# Side-chain replacements in a nanobody designed against uS15

The target was uS15, a protein of the small ribosomal subunit. Its site was mostly helical, with hydrophobic side chains set among charged ones.

Target sequence: MTVSKERKAELTAEFGATPQDTGNPRVQVAILTERIRELTEHMKSHQKDFHTRRGLLMLVGRRRRLLSYIKKNDILEYRELIAKLGIRDNIQ

Starting nanobody (VHH): QLQLVESGGGLVQAGGSLRLSCTASGSTAIMGWFRQGPGKEREFVAVIDVKDGKTYYVDSVKGRFTISRDNAKNTLYLQMNSLKSEDTAVYYCAATSPGRPGRNYWGKGTRVTVSS

Folding the sequences together gives this model.
Amino acid sequence: MTVSKERKAELTAEFGATPQDTGNPRVQVAILTERIRELTEHMKSHQKDFHTRRGLLMLVGRRRRLLSYIKKNDILEYRELIAKLGIRDNIQ
Amino acid sequence: QLQLVESGGGLVQAGGSLRLSCTASGSTAIMGWFRQGPGKEREFVAVIDVKDGKTYYVDSVKGRFTISRDNAKNTLYLQMNSLKSEDTAVYYCAATSPGRPGRNYWGKGTRVTVSS
Repeated sequence: MTVSKERKAELTAEFGATPQDTGNPRVQVAILTERIRELTEHMKSHQKDFHTRRGLLMLVGRRRRLLSYIKKNDILEYRELIAKLGIRDNIQ
Repeated sequence: QLQLVESGGGLVQAGGSLRLSCTASGSTAIMGWFRQGPGKEREFVAVIDVKDGKTYYVDSVKGRFTISRDNAKNTLYLQMNSLKSEDTAVYYCAATSPGRPGRNYWGKGTRVTVSS
């Protein structure tokens, strides 16, 4: 499942410093979170779709690495971002 | 460059209330409060996104503390009600600047002591 161009633009405007701020780690975490939720919902009714499960696990790992980067550089932004997106605080 | 000055700390009895203030010297994007109790690590308390005004809290203070901001005065507040002894800490104001992502600015802190 993929996030549409229109939805990516919305997330970039909401989470980035400018509407063109597509490389911002904050924006990337927001996009990944939406993809992860869509795939997680898909897996509830498609438990034997092992290709999608592997893709989901890879996205979770990527999001975790980006969150770790953000937390290291900006604890305040990290706390705001995870709260805004509803992500559990499990980065050490 | 960005400077944050806290005030409003003090001694208060359990069940009491206290309001902390933090004035910023320039533009902010995200502002929040952290606290450090005796012998403890600094912990997150509350945060506000200046852009959309949304607020978020650590679970232990939900319903008791309110973070808010006066845009005209560039001042952040923390209204603390129903205070408990475990709220005893040095409270730090923190902020980010719109032009400096990845850099946090911190105040010197204001001490809150809740007596039982």

At the site, target Ile75 and Leu76 lay beside the acidic Asp74, Glu77 and Glu80, with the basic Arg26, Arg79 and Lys84 nearby. Numbering is sequential along each chain, not by antibody convention.

Every structure and outcome here was computed, and none was measured in a laboratory. Each candidate was made from the baseline, the best design so far, and compared with it.

## I30L

Binder Ile30, in the first antigen-binding loop, rested against target Leu76, Glu77 and Glu80. Leucine gave a better predicted binder and became the baseline. It touched the same residues, perhaps fitting better by branching farther from the backbone, although binder Asp49 lost its salt bridge to target Arg26.

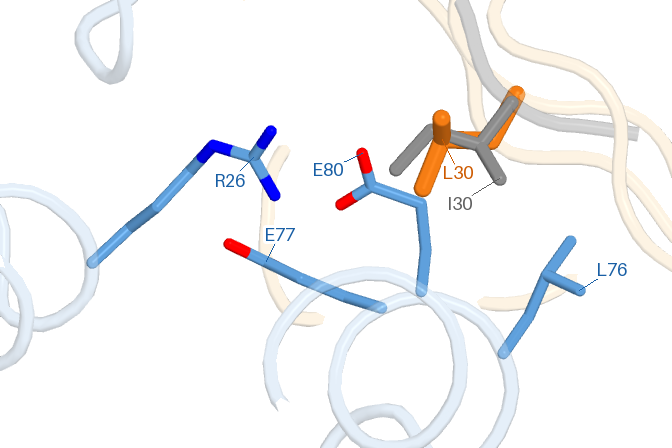
I30L, with the old side chain gray, the new one orange, and target Arg26, Leu76, Glu77 and Glu80 blue. Here and below, any dashes link polar atoms that lie close in one sampled model; the text follows the consensus of the predictions, so the two can differ.

## G102L

In the binder's third loop, Gly102 made a backbone hydrogen bond to target Asp74. Replacing it was expected to hurt greatly. No reliable binding arrangement emerged, so the loop as it stood may not have accommodated leucine.

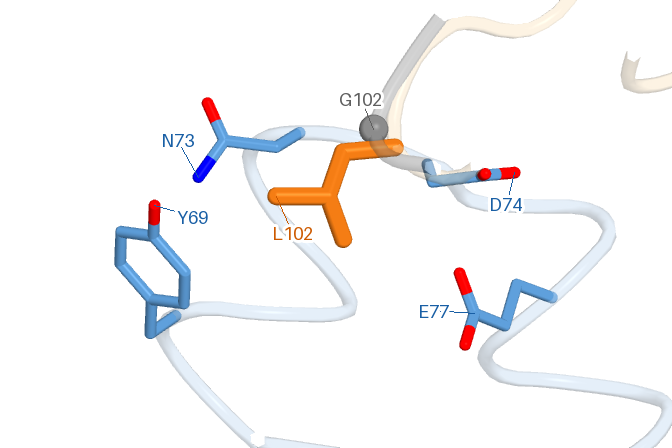
G102L laid onto the earlier pose, near target Tyr69, Asp74 and Glu77.

## P101Q + G102L + R103K

Binder Pro101 had no consistent contact, Gly102 bonded to target Asp74, and Arg103 grazed target Asn73 and Asp74. This candidate was a far better predicted binder, and all three replacements were kept.

Leu102 nestled against target Tyr69, Ile70, Asp74 and Glu77, while Lys103 supplied the backbone bond to Asp74. Binder Thr96 gained contact with target Leu76 and Glu77, and binder Arg100 with target Ala17. Since leucine alone had fared badly, one or both new neighbors probably helped the loop position it.

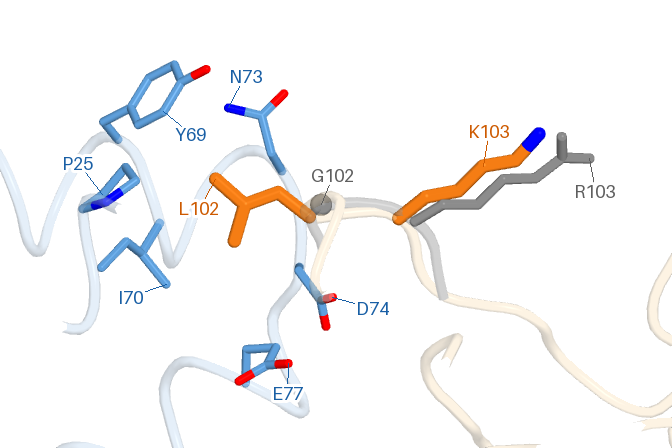
G102L and R103K beside target Tyr69, Ile70, Asp74 and Glu77.

## G32L + T96A + R100A

Binder Gly32 skimmed target Leu76, and binder Thr96 touched Leu76 and Glu77. The binder's Arg100 lay against target Ala17 and Arg26 and formed a salt bridge with Glu77. Predicted binding fell sharply. The pose was uncertain, leaving crowding at position 32 and lost loop contacts as possible causes.

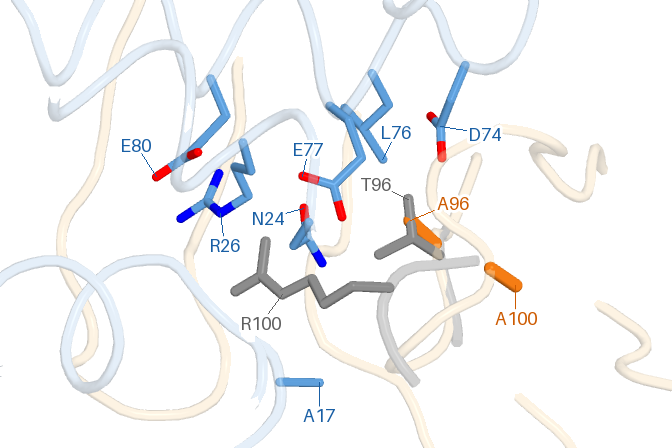
T96A and R100A laid onto the earlier pose, near target Ala17, Arg26, Leu76 and Glu77.

## R100N + L102K

Binder Arg100 paired with target Glu77, while binder Leu102 reached target Tyr69 and Ile70. The result was a much poorer predicted binder. Lys102 formed its own salt bridge to Glu77 but lacked leucine's packing, and Asn100 found no lasting partner. The new charge pair apparently could not repay those losses.

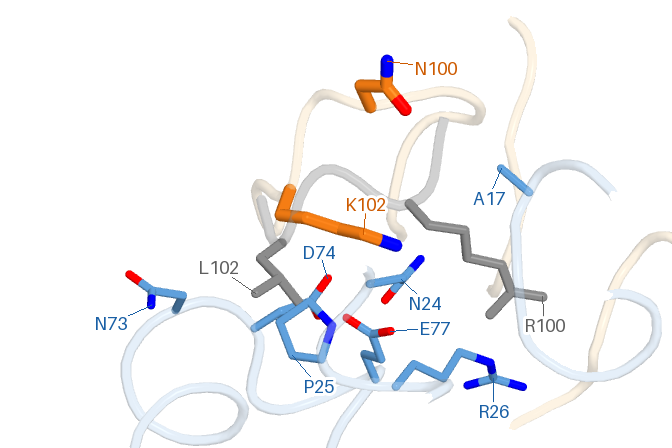
R100N and L102K near target Ala17, Arg26, Asp74 and Glu77.

## L30Y

Binder Leu30 sat against target Leu76, Glu77 and Glu80. Tyrosine was expected to hurt substantially. It kept those contacts and added a hydrogen bond to target Arg26, but binder Thr96 shifted from target Leu76 and Glu77 to Asp74, and binder Arg100 left target Ala17. The larger ring may have displaced the third loop.

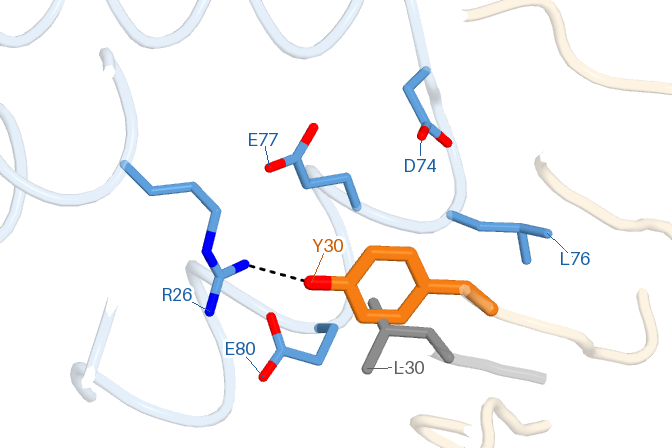
L30Y among target Arg26, Leu76, Glu77 and Glu80.

## G99W + N104E

Binder Gly99 brushed target Ala17, and binder Asn104 hydrogen-bonded to target Asp74 and the Ile75 backbone. The pair made a far poorer predicted binder, with no dependable pose. Glutamate might have been repelled by Asp74, or tryptophan might have strained the loop.

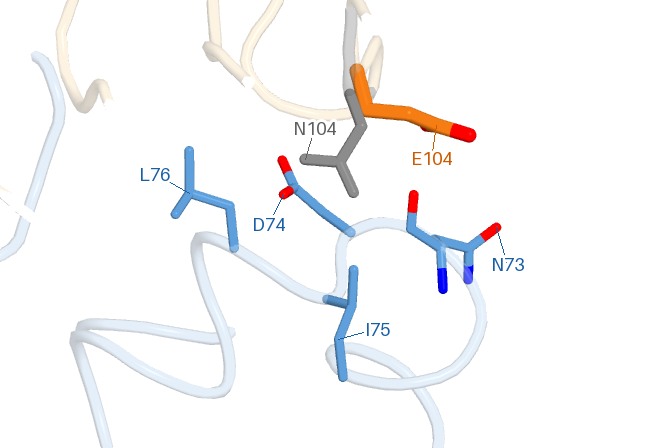
N104E laid onto the earlier pose, beside target Asp74 and Ile75.

## D49N + R100Y

Both binder residues faced like charges: Asp49 was near target Glu80, and Arg100, though paired with target Glu77, was near Arg26. Together the replacements were expected to help, and they entered the baseline.

Asn49 hydrogen-bonded to Glu80, and Tyr100 lay across target Gly16, Ala17, Arg26 and Glu77. Binder Lys51 bonded to the target's Ala13 backbone, binder Asp52 paired with target Lys84, and binder Thr96 traded its Leu76 and Glu77 contacts for a hydrogen bond to target Asp74. Reduced repulsion was a plausible reason, though neither replacement was tested alone.

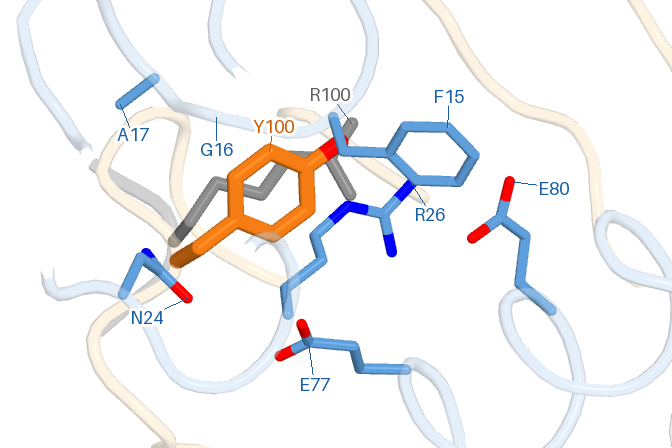
R100Y beside target Gly16, Ala17, Arg26 and Glu77.

## Y56L + N104H

Binder Tyr56, just past the second loop, covered target Glu80, Ala83 and Lys84, while binder Asn104 bonded to target Asp74 and Ile75. Predicted binding was much poorer, and the nanobody could not be placed reliably. Losing the ring, the amide's hydrogen bonds or both could have been responsible.

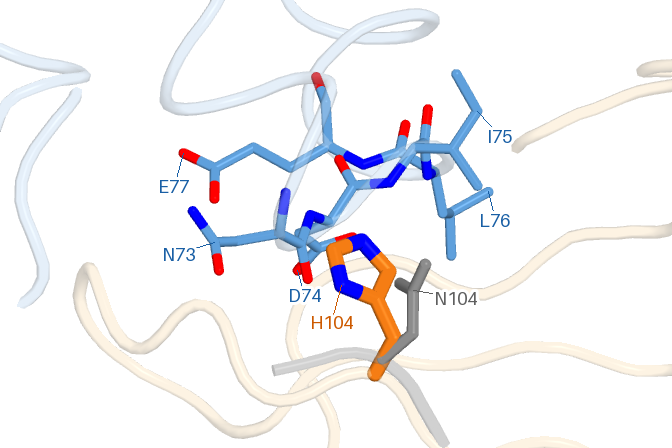
N104H laid onto the earlier pose, near target Asp74, Ile75 and Leu76.

## M31I

Binder Met31 hardly reached target Leu76. Isoleucine left predicted binding essentially unchanged and was not adopted. Its contact was equally marginal, which probably explained the indifference.

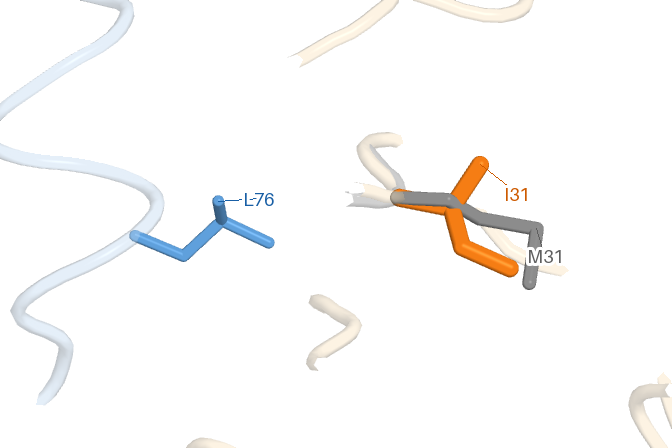
M31I near target Leu76.

## T96P + Y100R

Binder Thr96 hydrogen-bonded to target Asp74, and binder Tyr100 spanned target Gly16, Ala17, Arg26 and Glu77. This combination was expected to hurt badly. Pro96 made only glancing contacts, Arg100 paired with target Asp21, and binder Leu102 lost target Ile70. Arginine had served in earlier baselines, so proline, rigid and lacking a hydroxyl, may have redirected the loop.

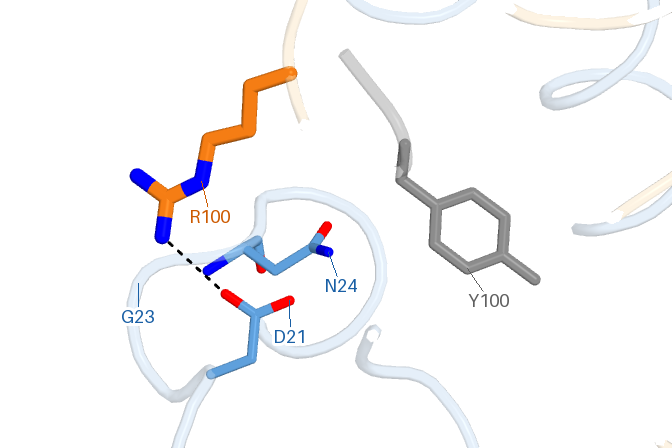
Y100R near target Asp21, Gly23 and Asn24, with the old binder laid onto the new pose.

## T96P + K103L

Binder Thr96 bonded to target Asp74, whereas binder Lys103 by now only skirted Asn73 and Asp74. The candidate was a far poorer predicted binder and had no trustworthy pose. Proline was again a suspect, although its effect was never isolated.

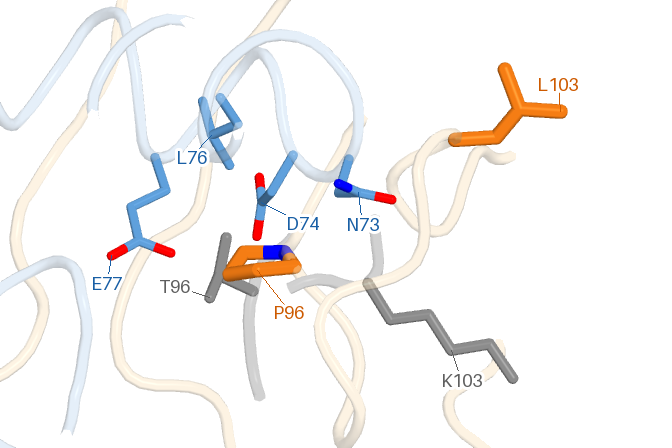
T96P and K103L laid onto the earlier pose, near target Asn73, Asp74, Leu76 and Glu77.

## K51V + D52N + T96E

Binder Lys51, Asp52 and Thr96 engaged the target's Ala13 backbone, Lys84 and Asp74, respectively. Replacing them caused a large drop in predicted binding. Val51 lost the hydrogen bond, Asn52 lost the salt bridge, and Glu96 brought negative charge near target Asp74 and Glu77. Contacts regained by binder residues 102 to 104 apparently did not compensate.

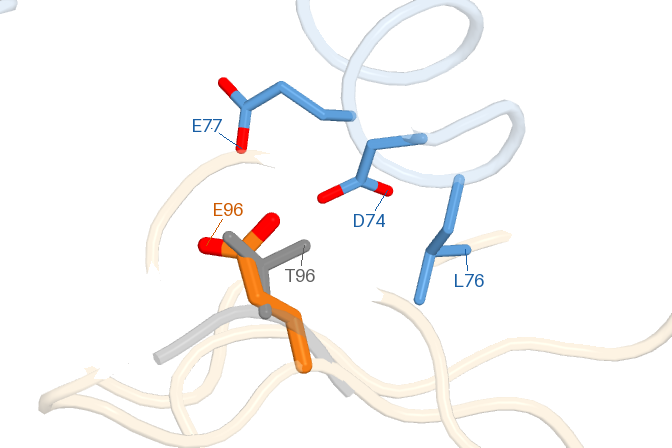
T96E beside target Asp74, Leu76 and Glu77.

## P98L

Binder Pro98, in the third loop, lay at the fringe of target Ala17. Leucine was predicted to be about neutral, so the baseline stood. It remained just as peripheral, suggesting that this side chain contributed little.

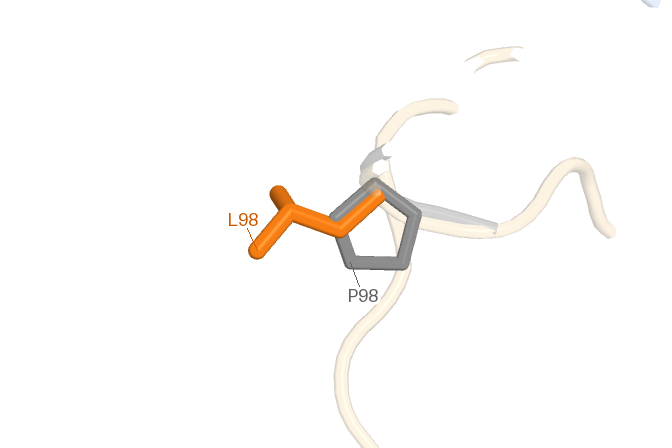
P98L, with no target residue close enough to draw.

## L30E + Y100N

Binder Leu30 met target Leu76, Glu77 and Glu80, and binder Tyr100 covered the patch around target Ala17. A much poorer predicted binder resulted, with no clear placement. Glutamate probably suited the acidic surroundings badly, and asparagine offered less packing surface than tyrosine.

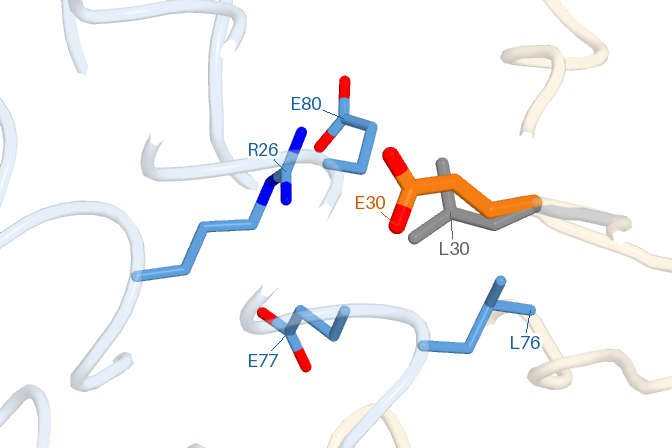
L30E laid onto the earlier pose, among target Arg26, Leu76, Glu77 and Glu80.

## L30H + Y56S + A95M

Binder Leu30 and Tyr56 lay along the target helix from Leu76 to Lys84, while binder Ala95 scarcely met Leu76. These replacements were expected to hurt severely. No convincing pose was found, so lost packing at positions 30 and 56 and added bulk at 95 remained guesses.

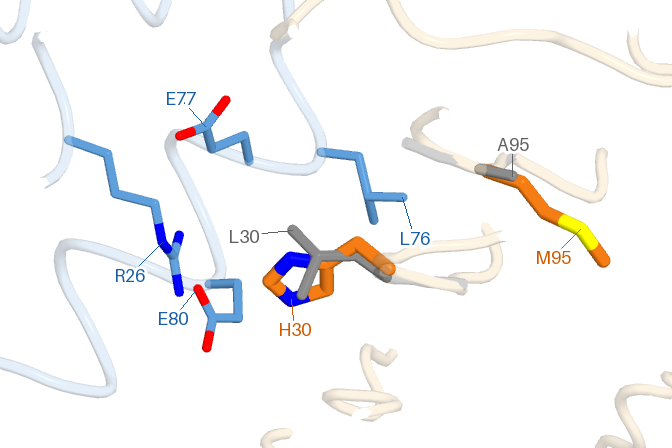
L30H and A95M laid onto the earlier pose, near target Arg26, Leu76, Glu77 and Glu80.

## The final design: I30L + D49N + R100Y + P101Q + G102L + R103K

The best design was a far better predicted binder than the starting nanobody, and its interface was modelled with confidence.

Final sequence: QLQLVESGGGLVQAGGSLRLSCTASGSTALMGWFRQGPGKEREFVAVINVKDGKTYYVDSVKGRFTISRDNAKNTLYLQMNSLKSEDTAVYYCAATSPGYQLKNYWGKGTRVTVSS

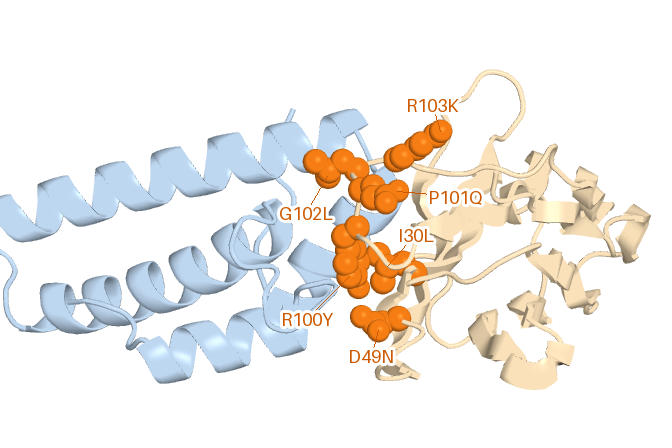
The final complex, with the target pale blue, the binder pale orange and side chains that differ from the start as orange spheres.

## What this target wants from a binder

The predictions favored hydrophobic cover over target Ile75 and Leu76, supplied by binder Leu30, Phe34, Val47 and Trp106. Binder aromatics extended it, with Phe44 on target Arg79, Tyr56 around target Ala83, and Tyr100 around target Ala17 and Arg26. Binder Leu102 suited target Tyr69 and Ile70, but was favored only alongside Gln101 and Lys103.

Near the target's acids, small neutral hydrogen-bonding side chains were preferred: binder Thr96 and Asn104 at Asp74, and binder Asn49 at Glu80. At the edge, binder Lys51 reached the target's Ala13 backbone and binder Asp52 complemented target Lys84.

The predictions disfavored tyrosine at binder position 30. They also disfavored combinations that put glutamate at 30, 96 or 104, proline at 96, or smaller side chains at 56 or 100. An added hydrogen bond or salt bridge was not enough when neighboring packing was lost.